# A nanobody against a helical patch of a Deinococcus SPW repeat protein

The surface covered by the binder consisted of helical stretches and short connecting loops on an SPW repeat-containing protein from Deinococcus. It presented leucines, alanines and aromatic rings among polar side chains and exposed backbone. All complexes described here were computer models, and the binding outcomes were predicted from them rather than measured.

Target sequence: MSGPIKPMAHGVLDYGSVALMLAAPALLKLPPAAKTISWAFAGTYLAVSALTDMPLGLSKKIPFPMHGRIELLSAPALLALPYLTGATADPKARNYFLMLFGTVLAAYNLTDWQDKTETTLS

Starting nanobody (VHH): QVQLVESGGGLVQAGGSLRLSCAASGADFDGLVITWFRQAPGKEREFVAAVSLLFGTTTYLPSVKGRFTISRDNAKNTVYLQMSSLKPEDTAVYYCGGRDIYRLFSLDPYAYWGQGTQVTVSS

Here is the predicted structure of the unmutated complex.
Amino acid sequence: MSGPIKPMAHGVLDYGSVALMLAAPALLKLPPAAKTISWAFAGTYLAVSALTDMPLGLSKKIPFPMHGRIELLSAPALLALPYLTGATADPKARNYFLMLFGTVLAAYNLTDWQDKTETTLS
Amino acid sequence: QVQLVESGGGLVQAGGSLRLSCAASGADFDGLVITWFRQAPGKEREFVAAVSLLFGTTTYLPSVKGRFTISRDNAKNTVYLQMSSLKPEDTAVYYCGGRDIYRLFSLDPYAYWGQGTQVTVSS
């Protein structure tokens, strides 16, 4: 399960993704349900990243491997919630959430969750 | 199996109003996302409006927001598209499509389609 993305790089990706999830719904003029869902995930991922044991974490309460499990297990909801609320009837919203889903999966599969050089919890 | 039947199309003058109906028969009406599409000659099918019957949330194409309103009558298993301030560019065949939870991860989420109803807006 070794990957090229180390904990520092994953943290940069996370905070960058949070910024995107806060800004993009308004810039893309997404439906209200899509904006709400995107902002809810942004808040959730921001909190998880800030509590994670990685270089960019602020309060290192969550082991880095657990951070990955949270993101992976939440990923189906990035597709399910926009689908069930009808937001993905708008093609821009559909493509946006598909991109987010793919990003979470790619980041998960490319991250070295077992790296101990940049983490303190074991 | 769910079947969808559109009705209410016709000829109307610009600035006029028209109400389209999408009647659903079969099981599980309350679990559907009902979506209106339109297709003008020579153009691709275009999303117009949707309602999640489970959550009550609505989604509109920006160019029709404020002019079109989607609503429902649960007793008749029917979704309505109230179209107001109609313009010649709204001329199209209007379709309703249905999505259910069983197609959540499907590449083709619309399982059910109506036959379409013609809306013509004259200037």
């Amino acid at each position: 399960m070794s990957g090229p993305i180390k904990p520092m790089a994953h943290g940069v990706l996370d905070y960058g993704s949070v910024a995107l999830m806060l800004a993009a719904p308004a810039l893309l003029k997404l439906p209200p349900a899509a904006k709400t869902i995107s902002w809810a995930f942004a808040g959730t991922y921001l909190a998880v990243s800030a509590l994670t044991d990685m270089p960019l974490g602020l309060s290192k309460k969550i082991p880095f491997p657990m951070h990955g499990r949270i993101e992976l297990l939440s990923a189906p909801a990035l597709l399910a919630l926009p689908y069930l609320t009808g937001a993905t009837a708008d093609p821009k919203a559909r493509n946006y959430f598909l991109m987010l889903f793919g990003t979470v999966l790619a980041a998960y599969n490319l991250t070295d969750w077992q790296d101990k050089t940049e983490t303190t919890l074991s | 199996q769910v079947q969808l039947v559109e009705s209410g199309g016709g000829l109307v003058q610009a600035g006029g109003s028209l109400r389209l109906s999408c009647a659903a028969s079969g099981a599980d009406f309350d679990g559907l996302v009902i979506t209106w599409f339109r297709q003008a000659p020579g153009k691709e099918r275009e999303f117009v409006a949707a309602v999640s019957l489970l959550f009550g949330t609505t989604t509109y194409l920006p160019s029709v927001k404020g002019r079109f309103t989607i609503s429902r009558d649960n007793a008749k298993n029917t979704v309505y598209l109230q179209m107001s301030s109609l313009k010649p560019e709204d001329t199209a065949v209007y379709y309703c499509g249905g999505r259910d939870i069983y197609r959540l991860f499907s590449l083709d989420p619309y399982a059910y389609w109506g036959q379409g109803t013609q809306v013509t807006v004259s200037s």

Numbering ran sequentially along each chain, not by an antibody scheme. At the start, the binder's CDR2 loop lay against target Leu84, Thr85 and Gly86, while CDR3 covered target Leu79, Ala80 and Tyr83. Each candidate was made from the best design so far, called the reference, and compared with it.

## CDR1 and CDR3 around target Ala89 and Tyr83

The first swap was Thr35Asp in CDR1, where the threonine only grazed target Ala89. Predicted affinity was higher, and the candidate became the reference. Asp35 made no steady target contact, but the binder shifted. Its Phe37 met target Ala89, and its Leu53 gained packing and a backbone-to-backbone hydrogen bond with target Leu84. Binder Val33 left target Gly86, while binder Ser52 lost its hydrogen bond and Phe55 its packing with Leu84. The benefit probably came from this repositioning.

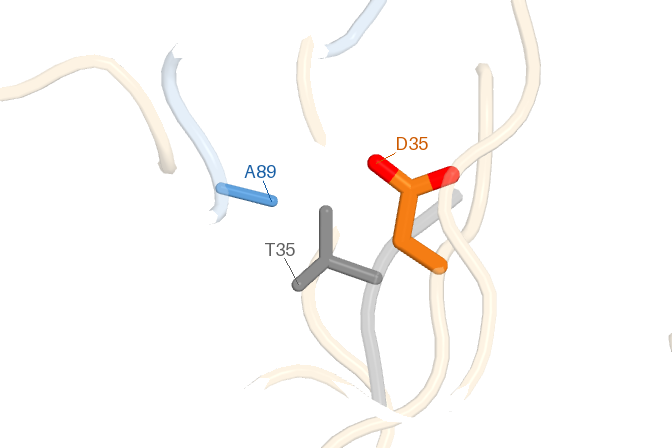
Thr35Asp beside target Ala89, with the old side chain in gray, the new one in orange and the target in blue. Dashes in these pictures mark polar contacts in a single prediction; some don't hold up in repeat predictions, and the text doesn't count them.

Tyr110Phe removed the hydroxyl from a CDR3 ring that rested against target Ala89. The swap was expected to reduce affinity greatly and was discarded. The binder could no longer be placed reliably. The hydroxyl may have supported the loop's conformation, although the contact with alanine did not explain so large a loss.

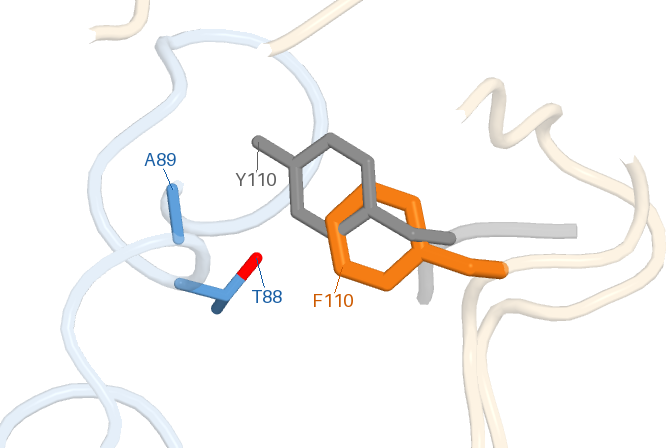
Tyr110Phe with target Thr88 and Ala89.

Asp100Gly changed a CDR3 residue whose backbone formed a hydrogen bond with target Tyr83. This candidate was far inferior by the score, so the reference stood. No dependable binding arrangement emerged. Glycine can make the same backbone bond, but its flexibility may have loosened the loop that presented it.

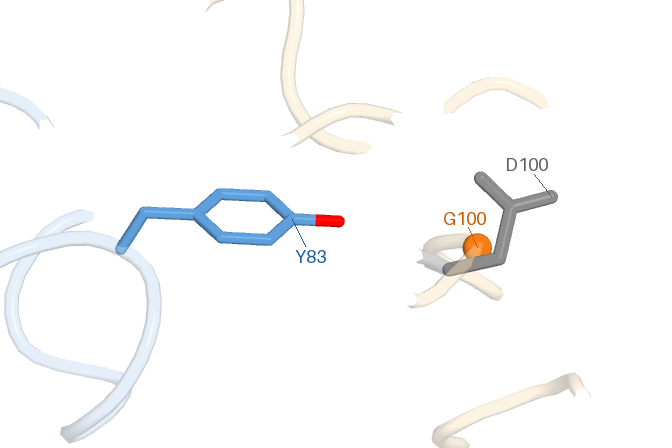
Asp100Gly with target Tyr83.

## The surface around target Leu84 and Thr85

In CDR2, Leu54Phe put an aromatic ring where leucine had lain against target Leu84 and Thr85. Predicted affinity was much lower, and leucine was retained. The complex had no well-defined geometry, possibly because a larger, flat ring could not fit the space occupied by a branched aliphatic chain.

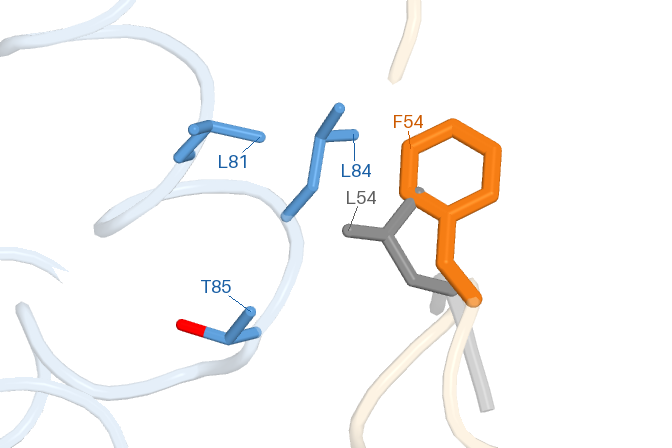
Leu54Phe with target Leu81, Leu84 and Thr85.

Leu104Val shortened a CDR3 side chain that touched target Ala80, Tyr83 and Leu84. Predicted affinity was essentially unchanged, and the swap was not adopted. Valine reached the same residues, suggesting that a smaller branched hydrophobic group could cover this part of the helix about as well.

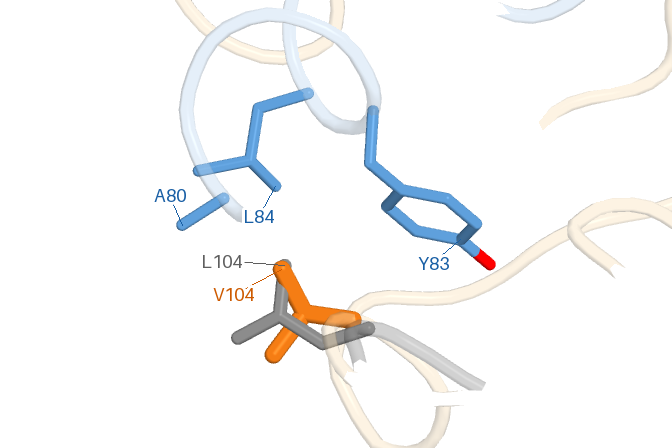
Leu104Val with target Ala80, Tyr83 and Leu84.

Val51Thr introduced a hydroxyl at a CDR2 position in marginal contact with target Leu84, Thr85 and Gly86. The candidate was inferior by the score and was set aside. Threonine made the same faint contacts, which left the loss unexplained. Its polarity may have disturbed packing within the nanobody.

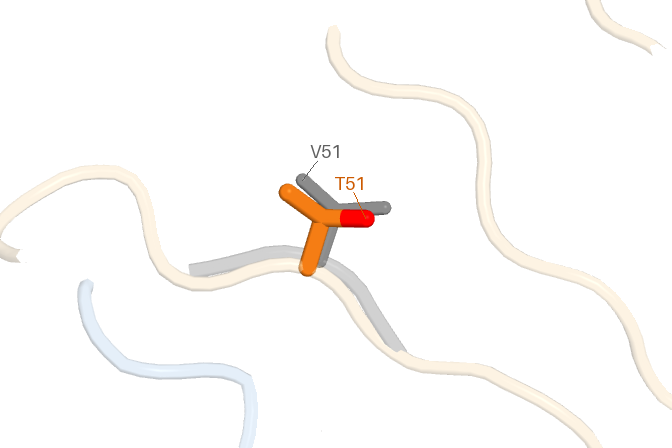
Val51Thr, with no target residue near enough to be drawn.

## Contacts from target Thr85 to Leu98

One candidate combined Ser52Ala in CDR2 with Phe105Leu and Leu107Gly in CDR3. Ser52 had touched target Thr85, and Phe105 had covered target Pro76 and Leu79. Leu107 had leaned on target Leu98 while its backbone hydrogen-bonded to target Arg94. Together the swaps were expected to reduce affinity sharply, and none was kept. The binder's placement became uncertain. Lost hydrophobic surface and a more flexible CDR3 were plausible causes, but no single swap could be blamed.

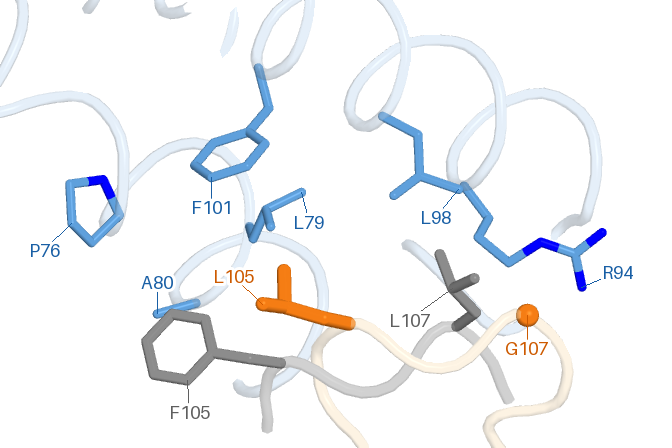
Phe105Leu and Leu107Gly with target Pro76, Leu79, Arg94, Leu98 and Phe101.

Leu107Ile, made alone, moved the branch point of the binder residue that met target Arg94 and Leu98. The candidate was about level with the reference by the score, so leucine stayed. Isoleucine preserved the backbone bond to Arg94 but lost the packing against Leu98, implying that this hydrophobic contact contributed little.

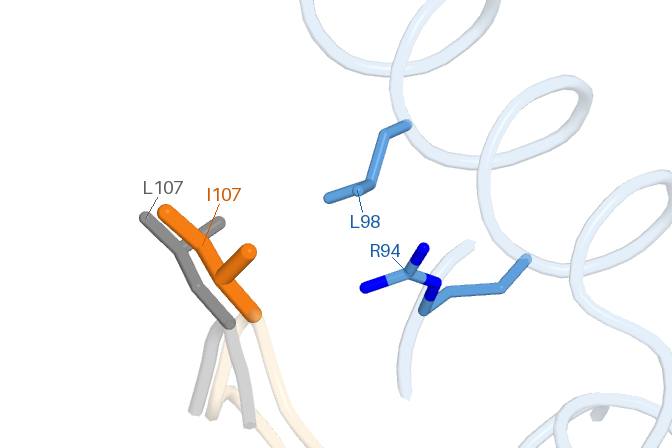
Leu107Ile with target Arg94 and Leu98.

Ala50Val enlarged a CDR2 side chain that sat against target Gly86. Predicted affinity was far lower, and the swap was dropped. No reliable complex was obtained. Because glycine has no side chain, the alanine methyl probably approached the target backbone closely, leaving little room for valine.

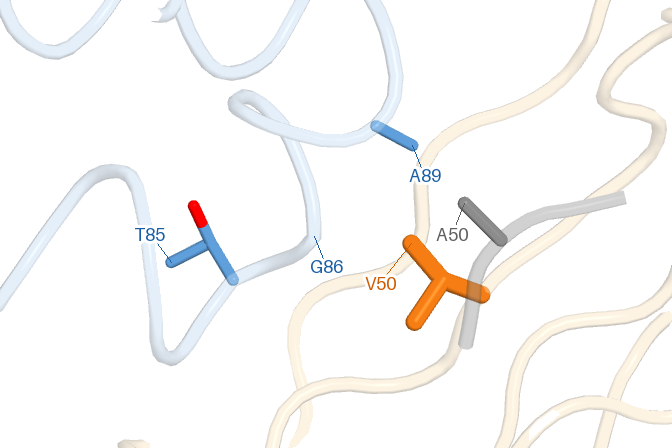
Ala50Val with target Thr85, Gly86 and Ala89.

The next candidate joined Phe55Ser in CDR2 to Leu107Gln and Pro109Val in CDR3. Phe55 had only brushed target Thr85, Leu107 had contacted target Arg94 and Leu98, and Pro109 had rested against target Tyr83 and Arg94. The combination was expected to enhance affinity, and all three swaps entered the reference.

Ser55 had no steady target contact, and Val109 touched the same residues as the proline had. Gln107 kept the backbone bond to Arg94 and exchanged packing on Leu98 for a hydrogen bond to target Asn95. Elsewhere, binder Ile101 packed against Tyr83 and took over the backbone bond to it from binder Asp100. Binder Leu104 reached target Leu79, while binder Phe105 left target Pro76. Pairing glutamine with a polar neighbor may have helped, as may the resettling of CDR3, but the swaps' contributions could not be separated.

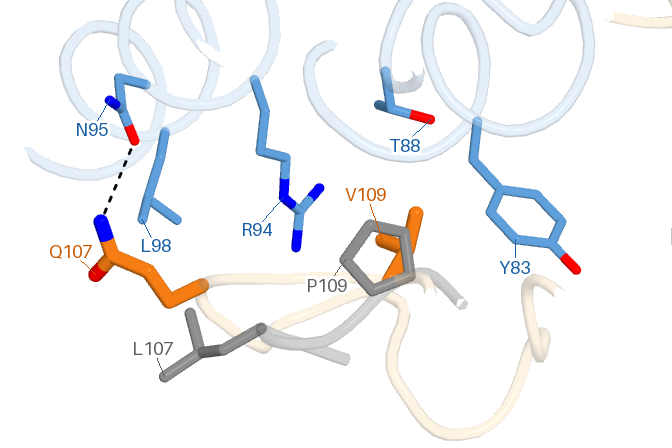
Pro109Val and Leu107Gln with target Tyr83, Thr88, Arg94, Asn95 and Leu98.

## Binder leucines facing the Leu84 helix

Leu54Met placed an unbranched side chain at the CDR2 position that contacted target Leu84 and Thr85. The candidate was far inferior by the score and was not carried forward. Its position on the target could not be established. Since both methionine and phenylalanine had fared badly here, the site appeared to depend on leucine's shape as well as its hydrophobicity.

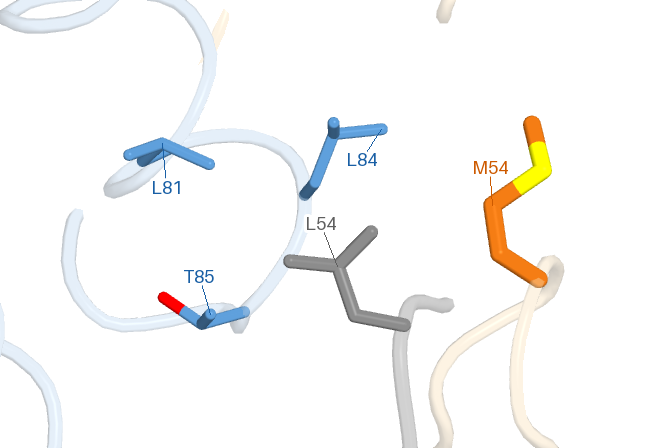
Leu54Met, laid onto the earlier design's pose, with target Leu81, Leu84 and Thr85.

Leu104Met made the same exchange in CDR3, where leucine covered target Leu79, Ala80 and Tyr83 and formed a backbone hydrogen bond with target Arg94. Predicted affinity was lower, leaving the reference in place. Methionine kept Ala80 and Tyr83 and gained target Leu84, but lost Leu79 and the bond to Arg94.

Neighboring contacts changed too. Binder Ile101 no longer packed against Tyr83, binder Phe105 traded target Phe101 for Pro76, and binder Gln107 traded its bond to target Asn95 for packing on Leu98. Binder Asp100 regained its backbone bond to Tyr83. Given the earlier tolerance of valine, a compact branched side chain seemed to seat this loop better than a longer, flexible one.

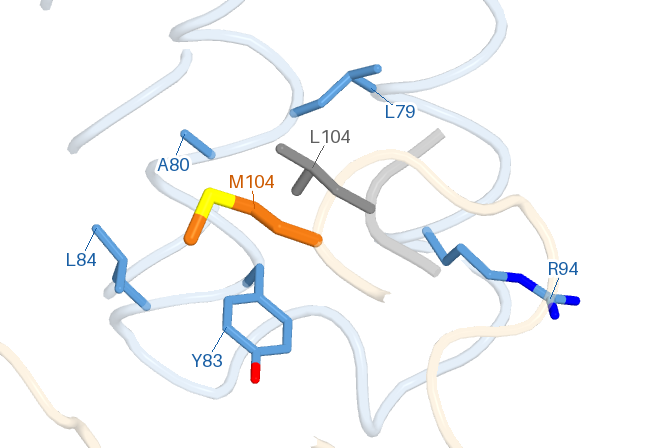
Leu104Met with target Leu79, Ala80, Tyr83, Leu84 and Arg94.

## Around target Tyr83 and Phe101

Asp100Ser removed a negative charge from a CDR3 residue that only skimmed target Tyr83 in the reference. The candidate was superior by the score and became the new reference. Serine's contact was just as slight, so the interface offered no direct explanation. A small neutral side chain may have suited the loop while avoiding the flexibility of glycine, although glycine had been tried in an earlier design.

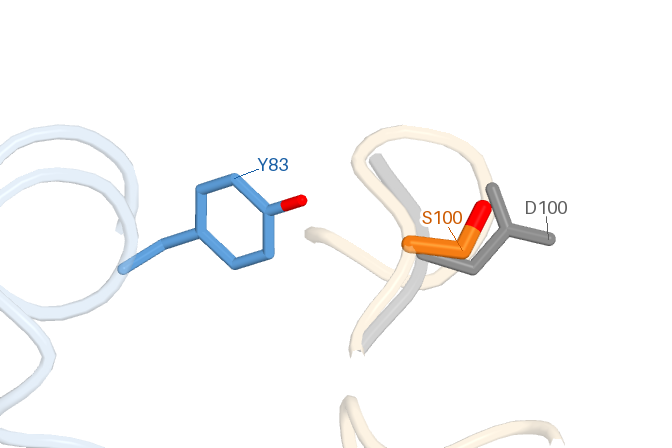
Asp100Ser with target Tyr83.

Phe105Asn substituted a polar amide for the CDR3 ring that bridged target Leu79 and Phe101. It was expected to reduce affinity substantially, and phenylalanine was kept. The modeled binder found no settled position. Asparagine was probably too small and polar to cover these hydrophobic side chains.

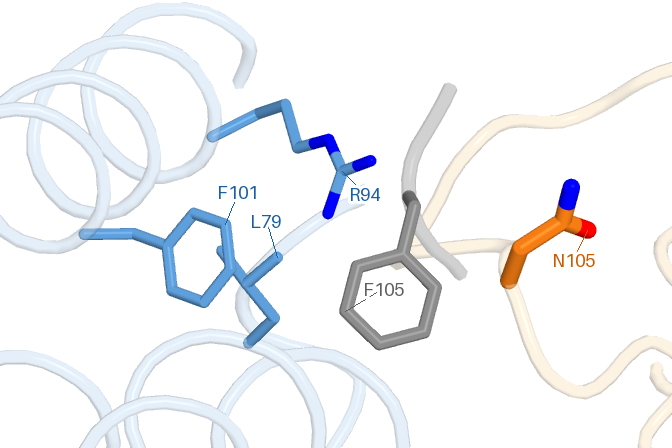
Phe105Asn, laid onto the earlier design's pose, with target Leu79, Arg94 and Phe101.

Ile101Leu altered the branching of a CDR3 residue that held target Tyr83 through packing and a backbone hydrogen bond. Predicted affinity stayed about the same, and the reference kept isoleucine. Leucine preserved both interactions, suggesting that either aliphatic shape could lie against the tyrosine.

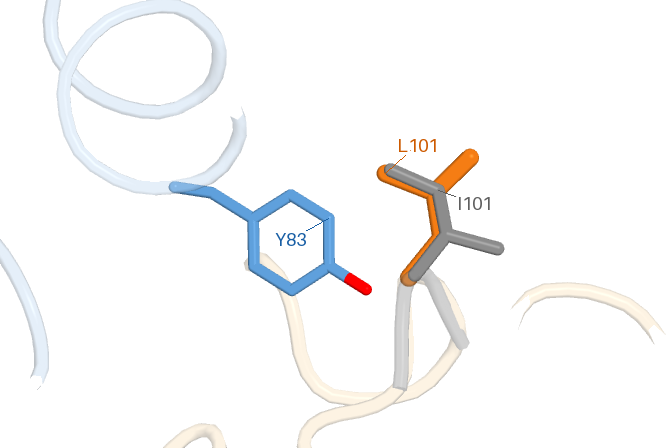
Ile101Leu with target Tyr83.

Gly31Ser in CDR1, Ala50Gly in CDR2 and Ile101Arg in CDR3 were tried together. The backbones of Gly31 and Ile101 had hydrogen-bonded to target Tyr83, with Ile101 also packing against it, and Ala50 had touched target Gly86. Predicted affinity was much lower, and all three swaps were discarded. No trustworthy arrangement remained to inspect. Serine may have strained a backbone shape suited to glycine, losing the alanine methyl may have left a gap, or arginine may have brought unwelcome bulk and charge. These possibilities could not be distinguished.

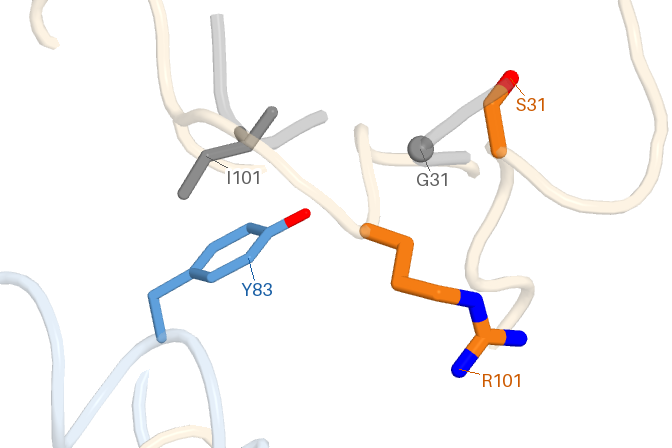
Ile101Arg and Gly31Ser, laid onto the earlier design's pose, with target Tyr83.

## The whole interface

The best design carried Thr35Asp, Phe55Ser, Asp100Ser, Leu107Gln and Pro109Val. Its predicted affinity was far higher than that of the starting nanobody, and its interface was modeled with confidence.

Final nanobody: QVQLVESGGGLVQAGGSLRLSCAASGADFDGLVIDWFRQAPGKEREFVAAVSLLSGTTTYLPSVKGRFTISRDNAKNTVYLQMSSLKPEDTAVYYCGGRSIYRLFSQDVYAYWGQGTQVTVSS

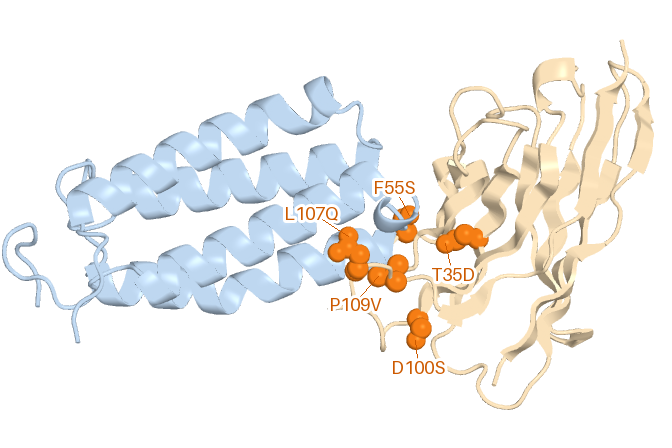
The final complex, with the target in pale blue, the binder in pale orange and the side chains that differ from the start as orange spheres.

The predictions favored a binder that combined fitted hydrophobic side chains with backbone hydrogen bonds. Target Tyr83 was central, surrounded by binder Gly31, Arg99, Ile101, Leu104 and Val109. Target Arg94 bonded to the backbone of binder residues 104, 106 and 107, and target Leu84 to that of binder Leu53.

Among binder side chains, the predictions favored a small alanine at 50 against target Gly86, leucine at 54 against Leu84 and Thr85, phenylalanine at 105 across Leu79 and Phe101, and tyrosine at 110 beside Ala89. Branched aliphatic residues suited binder positions 101 and 104. Polar residues were favored at 35 and 100, which had little direct contact, and at 55 and 107 as part of a combined change.

The changes to avoid, by these predictions, were added bulk at binder position 50, phenylalanine at 54, methionine at 54 or 104, polar replacements at 51 or 105, glycine at 100 and removal of the hydroxyl at 110.